The target was TnpB, an accessory protein of bacterial IS66 family insertion sequence elements. All structures and binding effects described here were computed, and none was tested experimentally.

Target sequence: MLSLPHSYRYFLYRSPCDMRFGIYSLSGLVRNELGADPLSGDIFVFIGKRGNQVRLLQWDRDGFALYIKKLEEGTFEWPGGRDISITSHQLTLLLEGVMLKSVRLRKRYTPLKRG

Starting design, an 86-residue minibinder: ESLFKIFLRFFARRMRGEKSVSFSDIMKIMEEFTKEAKKKGLIEGYEEDEEDEKYDEFIGKFDKMMQKYQENPKNFLKDVMAEINQ

Folding the sequences together gives this model.
Amino acid sequence: MLSLPHSYRYFLYRSPCDMRFGIYSLSGLVRNELGADPLSGDIFVFIGKRGNQVRLLQWDRDGFALYIKKLEEGTFEWPGGRDISITSHQLTLLLEGVMLKSVRLRKRYTPLKRG
Amino acid sequence: ESLFKIFLRFFARRMRGEKSVSFSDIMKIMEEFTKEAKKKGLIEGYEEDEEDEKYDEFIGKFDKMMQKYQENPKNFLKDVMAEINQ
Repeated sequence: MLSLPHSYRYFLYRSPCDMRFGIYSLSGLVRNELGADPLSGDIFVFIGKRGNQVRLLQWDRDGFALYIKKLEEGTFEWPGGRDISITSHQLTLLLEGVMLKSVRLRKRYTPLKRG
Repeated sequence: ESLFKIFLRFFARRMRGEKSVSFSDIMKIMEEFTKEAKKKGLIEGYEEDEEDEKYDEFIGKFDKMMQKYQENPKNFLKDVMAEINQ
């Protein structure tokens, strides 16, 4: 099971892409389309044109790590909004197959942040 | 004839007379090519899985092309066009 720490930053490429793209195509999308640094250690998320595959690209010290999840049935739901930044919670919901647009987050008591 | 070579001719037609190309333009041309190739049966959709090897070869070569672009965007188009014309 993939772990998605809250301390990492997660960015979603909001256009479908070919899931067979290699590292240079994906890192190129990060640099040239997102205006971000593919070597930053941030996690960049891509969803396939068929909607049934997601890829996470991360520079990890001395190389790129690529996580791939392909659904046997169904499609991933794009997180709502237009922002490329997404939370680890949104990404977890995406990867677990929860329909993000149908999820109604109940109001939660937010504990005071201890600082 | 490889799918990548067909793509390069398609790319060359789109870039005739141009001195440079942006990353976005390359990706757009690749998308246009993919759509046309599907219509002409040069690449197989989801339902014709036996032909994935040709597309895998194509996409691998395309990734190397993107590597070359990122290494030297300024001269990329000049180098590609010289290679195609030989």

The binder rested on the target through its second and third helices. From helix 2, Phe23 lay against a target helix, while Met27 and Met30 met target Phe21. From helix 3, Tyr55 and Ile59 lay along target Arg20, and Asp63, Met66, Gln67 and Gln70 gathered around target Tyr24 and Ser25.

## Candidate 1: K68A

Binder Lys68, in helix 3, had no lasting contact with the target. Our model suggested that K68A enhanced recognition. Ala68 made no contact either, though the backbones of binder Glu47 and Glu50 gained hydrogen bonds to target Arg20. How the edit might cause this was unclear. The candidate became the current lead.

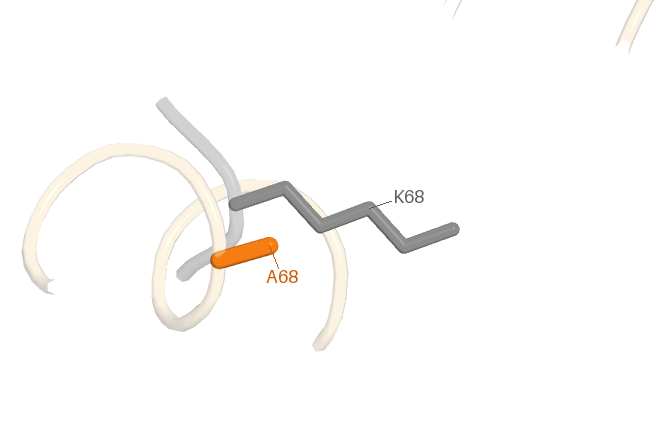
K68A, with the old side chain gray and the new one orange; target residues, blue in other close-ups, are too distant to appear. Throughout, dashed lines are the polar contacts of just the one model drawn; the text goes by what most predictions agree on, which may be fewer bonds.

## Candidate 2: F23L

Binder Phe23 nestled against target Gly28, Leu29, Asn32 and Glu33. Carrying F23L, the binder was predicted to bind far less well than the current lead. No reliable pose emerged. Leucine is also hydrophobic, but probably could not replace a flat ring over the space left by the target's glycine.

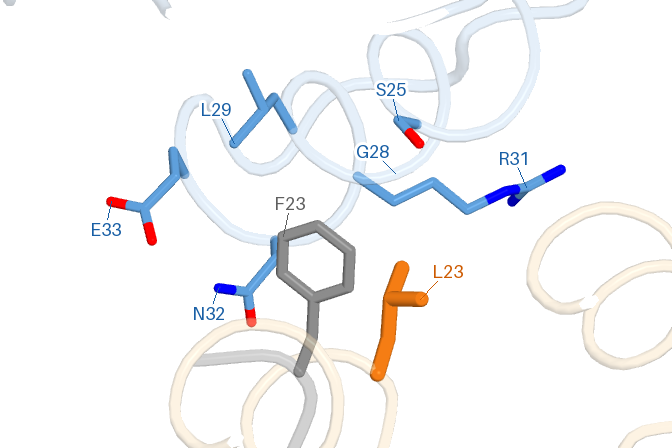
F23L beside target Gly28, Leu29, Asn32 and Glu33.

## Candidate 3: G45W, E48G, D63T

In the binder's loop, Gly45 hydrogen-bonded through its backbone to target Arg20, and Glu48 bonded to the backbone of target Met19, Lys49 and Arg50. Binder Asp63 bonded to the backbone of target Gly22, Tyr24 and Ser25. The computed effect on binding was a large reduction. The binder could not be placed with confidence. Losing two backbone-binding carboxylates was a plausible cause, though no edit could be singled out.

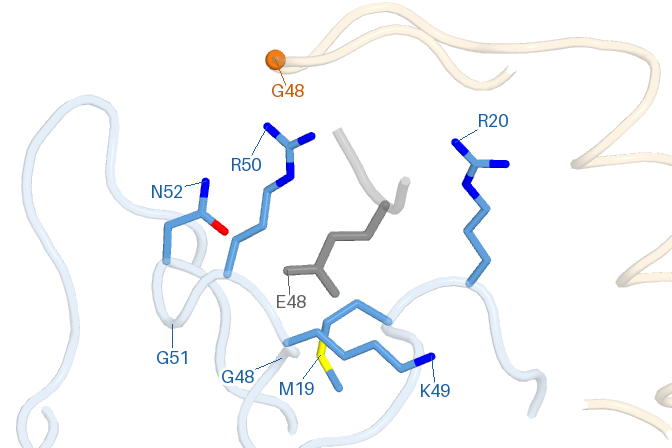
E48G, overlaid on the earlier design's pose, near target Met19, Lys49 and Arg50.

## Candidate 4: E48Q, F62N, Q70T

Besides binder Glu48, these edits replaced helix 3 residues Phe62, which grazed target Ser25, and Gln70, which hydrogen-bonded to target Ser27 and the Tyr24 backbone. In sum, the prediction was a major setback. There was no dependable pose, and lost hydrogen bonds or poorer packing within the binder could have been responsible.

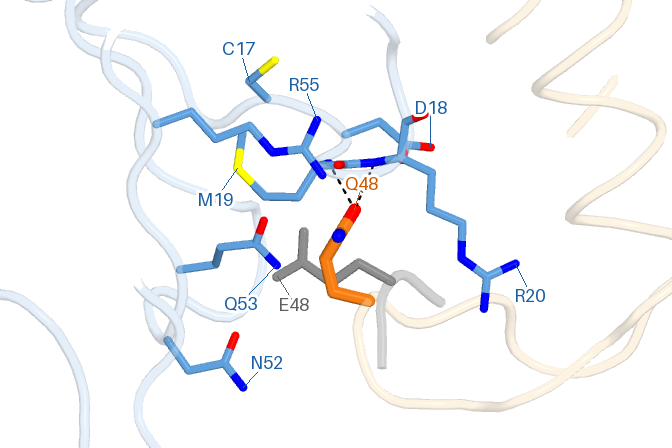
E48Q with target Asp18, Met19, Arg20 and Asn52.

## Candidate 5: Q67L

Binder Gln67, in helix 3, leaned on target Tyr24 and hydrogen-bonded to it. Our model suggested that Q67L left recognition essentially unaffected. Leucine kept the packing without the bond, which therefore seemed dispensable. The edit was not kept.

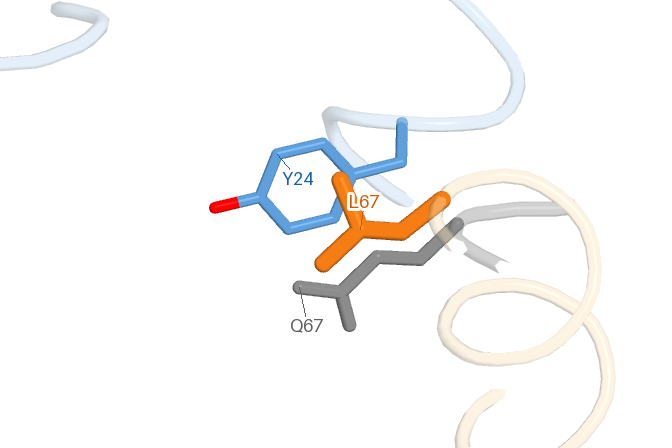
Q67L next to target Tyr24.

## Candidate 6: F23V, E48I, E50Q

Binder Phe23 covered the target helix, Glu48 held target loop backbone, and nearby Glu50 formed a salt bridge with target Arg50. With all three replaced, the binder was severely impaired in modelled binding. It found no convincing pose, perhaps because hydrophobic and polar contacts were weakened together.

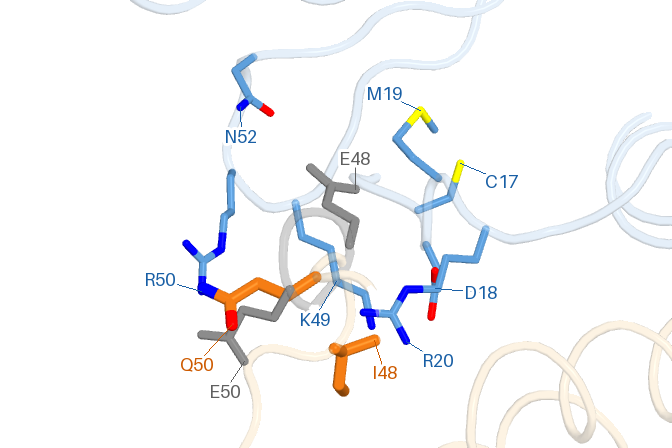
E48I and E50Q, superimposed on the earlier design's pose, with target Met19, Arg20 and Arg50.

## Candidate 7: E48N

Alongside its hydrogen bonds, binder Glu48 pressed against target Met19, Gly48 and Arg50. Judged against the current lead, the predicted effect of E48N was a reduction in binding. Asn48 instead bonded to target Asn52 and Gln53 and touched Lys70, while binder Asp49 lost its salt bridge to target Arg50. The shorter, neutral side chain apparently could not hold the loop in place.

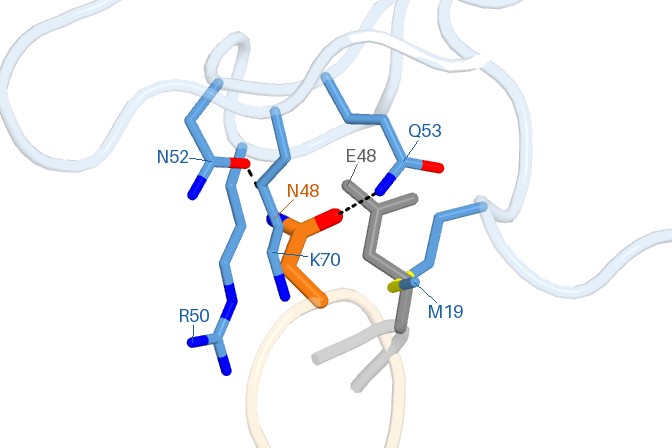
E48N, with the old binder overlaid on the new pose, among target Arg50, Asn52, Gln53 and Lys70.

## Candidate 8: M30Y

Binder Met30, in helix 2, rested against target Phe21. The computed verdict on M30Y was an improvement. Tyrosine preserved that contact and added a hydrogen bond to target Asp18, so a ring with a polar tip seemed to suit this partly aromatic, partly charged patch. M30Y joined K68A in the current lead.

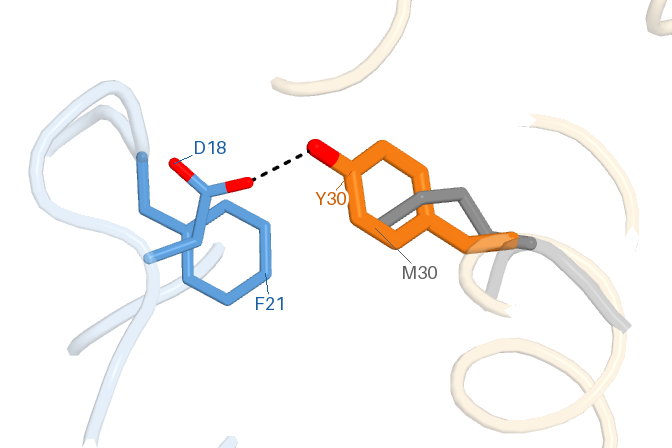
M30Y with target Asp18 and Phe21.

## Candidate 9: Q67K

In the current lead, binder Gln67 simply lay against target Tyr24. Our model suggested that Q67K made no appreciable difference to recognition. Lysine kept the contact, probably through its hydrocarbon stem, while binder Tyr46 lost a hydrogen bond to target Lys49. The current lead stood.

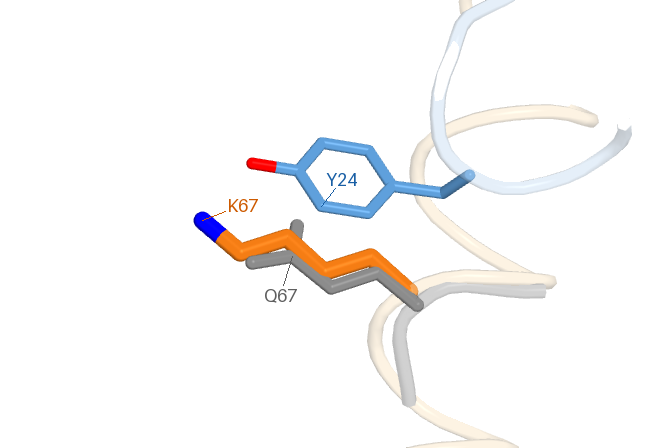
Q67K beside target Tyr24.

## Candidate 10: G45L, E48D, D52F

Binder loop residues Gly45 and Asp52 only brushed target Arg20, and Glu48 contacted target Met19. Carrying these edits, the binder was expected to bind less well than the current lead. Leu45 and Phe52 found no steady partner, and Asp48 scarcely reached target Arg50. The loop also lost bonds to target Arg20, Lys49 and Arg50, suggesting that the edits jointly unsettled it.

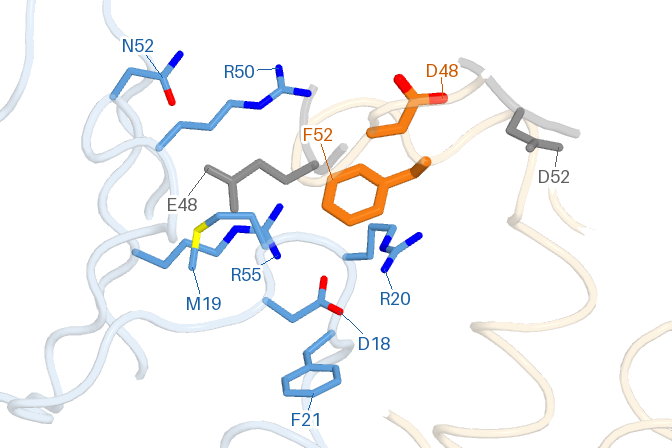
E48D and D52F near target Met19, Arg20 and Arg50.

## Candidate 11: D63A

Binder Asp63 sat against target Gly22 and Tyr24, hydrogen-bonding to the backbone of Tyr24 and Ser25 and to the Ser25 side chain. The modelled effect of D63A was a steep reduction in binding. No trustworthy pose remained. Aspartate suits the exposed backbone NH groups at the start of a target helix, and alanine presumably left them unpartnered.

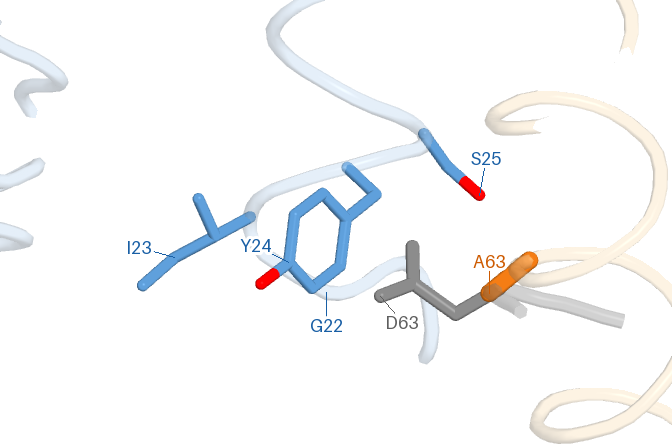
D63A facing target Gly22, Ile23, Tyr24 and Ser25.

## Candidate 12: F23T

Binder Phe23 spanned the target helix from Gly28 to Glu33. F23T amounted to a large predicted setback. Threonine touched only target Gly28, although binder Met27 picked up target Leu29. As with leucine, the likely problem was the loss of the broad aromatic surface.

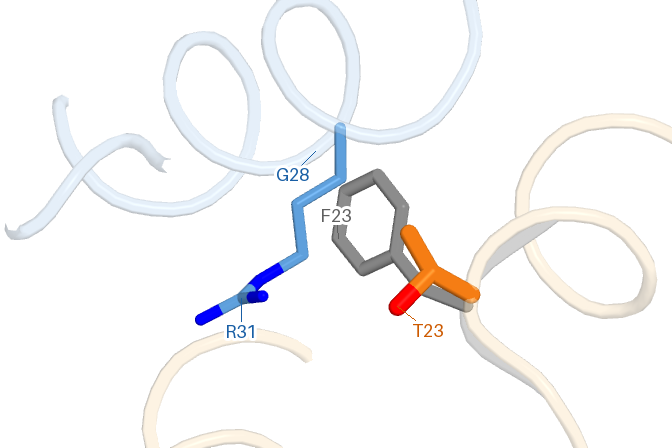
F23T, with the old binder placed on the new pose, near target Gly28 and Arg31.

## Candidate 13: Y30Q, D49G, Q67K

Binder Tyr30 engaged target Asp18 and Phe21, binder Asp49 paired with target Arg50 and touched Lys70, and binder Gln67 met target Tyr24. Our model suggested that these edits greatly hindered recognition. Gln30 only skimmed target Phe21, Gly49 made no lasting contact, and Lys67 stayed on target Tyr24. Since Q67K alone had been neutral, the missing ring, the missing charge or both were likelier causes.

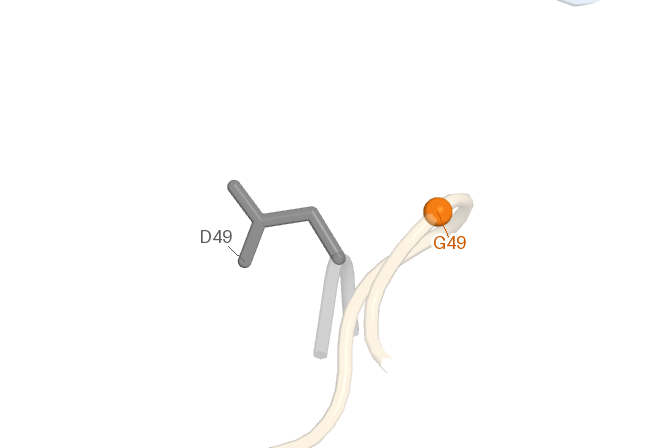
D49G, with the old binder overlaid on the new pose and no target residue near enough to show.

## Candidate 14: D63G

Binder Asp63 capped the target helix at Tyr24 and Ser25. With D63G, the binder was heavily impaired in predicted binding. The model settled on no clear pose, probably because glycine, like alanine, lacks a side chain able to accept hydrogen bonds.

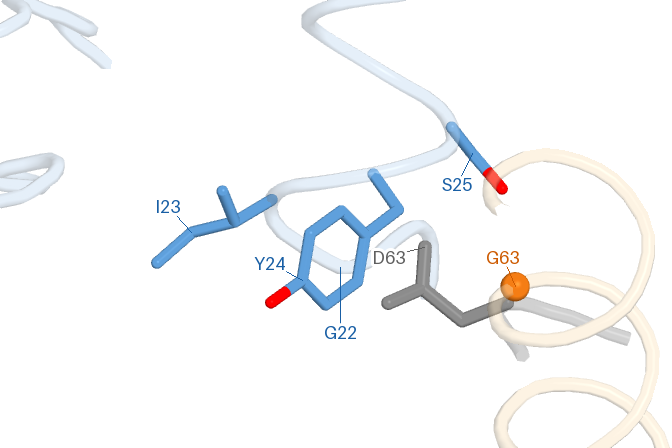
D63G with target Gly22 through Ser25.

## Candidate 15: F62N

Binder Phe62 made only glancing contact with target Phe21 and Ser25. The computed effect of F62N on binding was a large reduction. Asn62 still grazed target Ser25, but binder Phe23, Glu31 and Ile59 lost contacts with target Glu33, Lys49 and Phe21, respectively. The ring may have supported the interface by bracing the binder's helices.

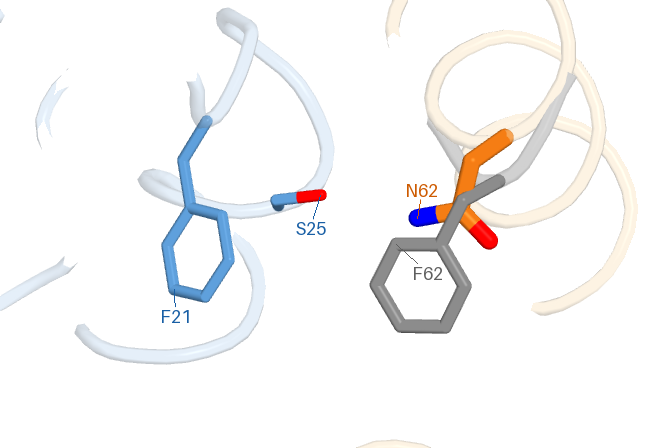
F62N near target Phe21 and Ser25.

## Candidate 16: I59M, Q67K, Q70N

On binder helix 3, Ile59 lay against target Arg20 and Phe21, Gln67 touched target Tyr24, and Gln70 bonded to target Ser27 and the Tyr24 backbone. Overall, the prediction was an improvement. Each new residue kept its predecessor's contacts, while binder Tyr46 lost its bond to target Lys49 and binder Glu31 approached the like-charged target Asp18. These contacts did not explain the gain. All three edits were carried forward.

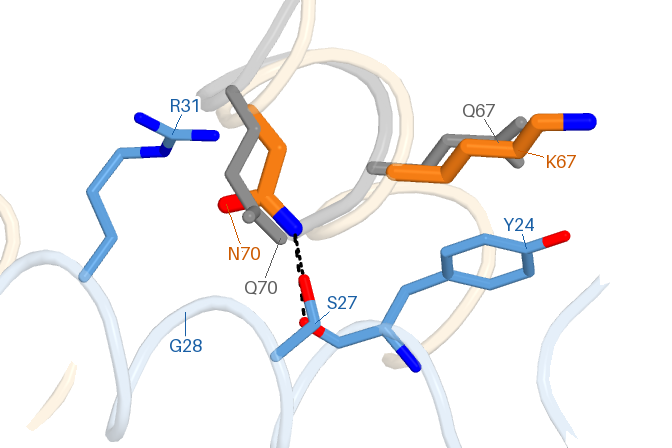
Q70N and Q67K with target Tyr24 and Ser27.

## The final design

Candidate 16 was the best overall, carrying M30Y, I59M, Q67K, K68A and Q70N. It was predicted to bind far better than the starting design, with a confidently modelled interface.

Final sequence: ESLFKIFLRFFARRMRGEKSVSFSDIMKIYEEFTKEAKKKGLIEGYEEDEEDEKYDEFMGKFDKMMKAYNENPKNFLKDVMAEINQ

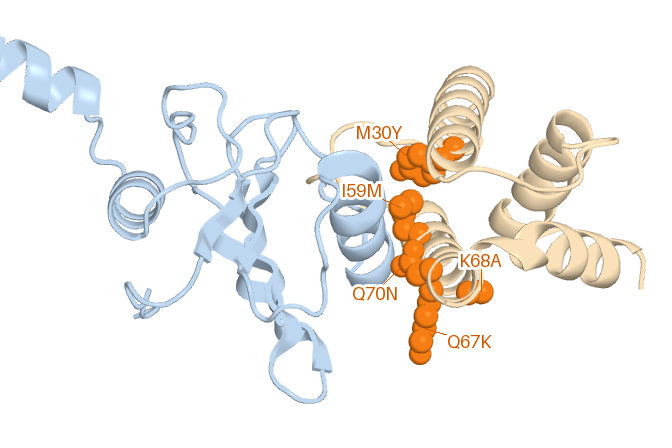
The final complex, with the target pale blue, the binder pale orange and side chains that differ from the start as orange spheres.

The predictions favored three main anchors on the binder: phenylalanine at 23 over target Gly28 and Leu29, aspartate at 63 against the backbone of target Tyr24 and Ser25, and glutamate at 48 reaching the backbone of target Met19, Lys49 and Arg50. They also favored tyrosine at 30 beside target Asp18 and Phe21, phenylalanine at 62 as probable internal support, and an acidic loop facing target Arg50 and Lys70. Binder position 67 was tolerant, accepting glutamine, leucine or lysine against target Tyr24. By the same predictions, the edits to avoid were those that removed the rings at binder positions 23 and 62 or the carboxylate at 63, or put a shorter, neutral side chain at 48.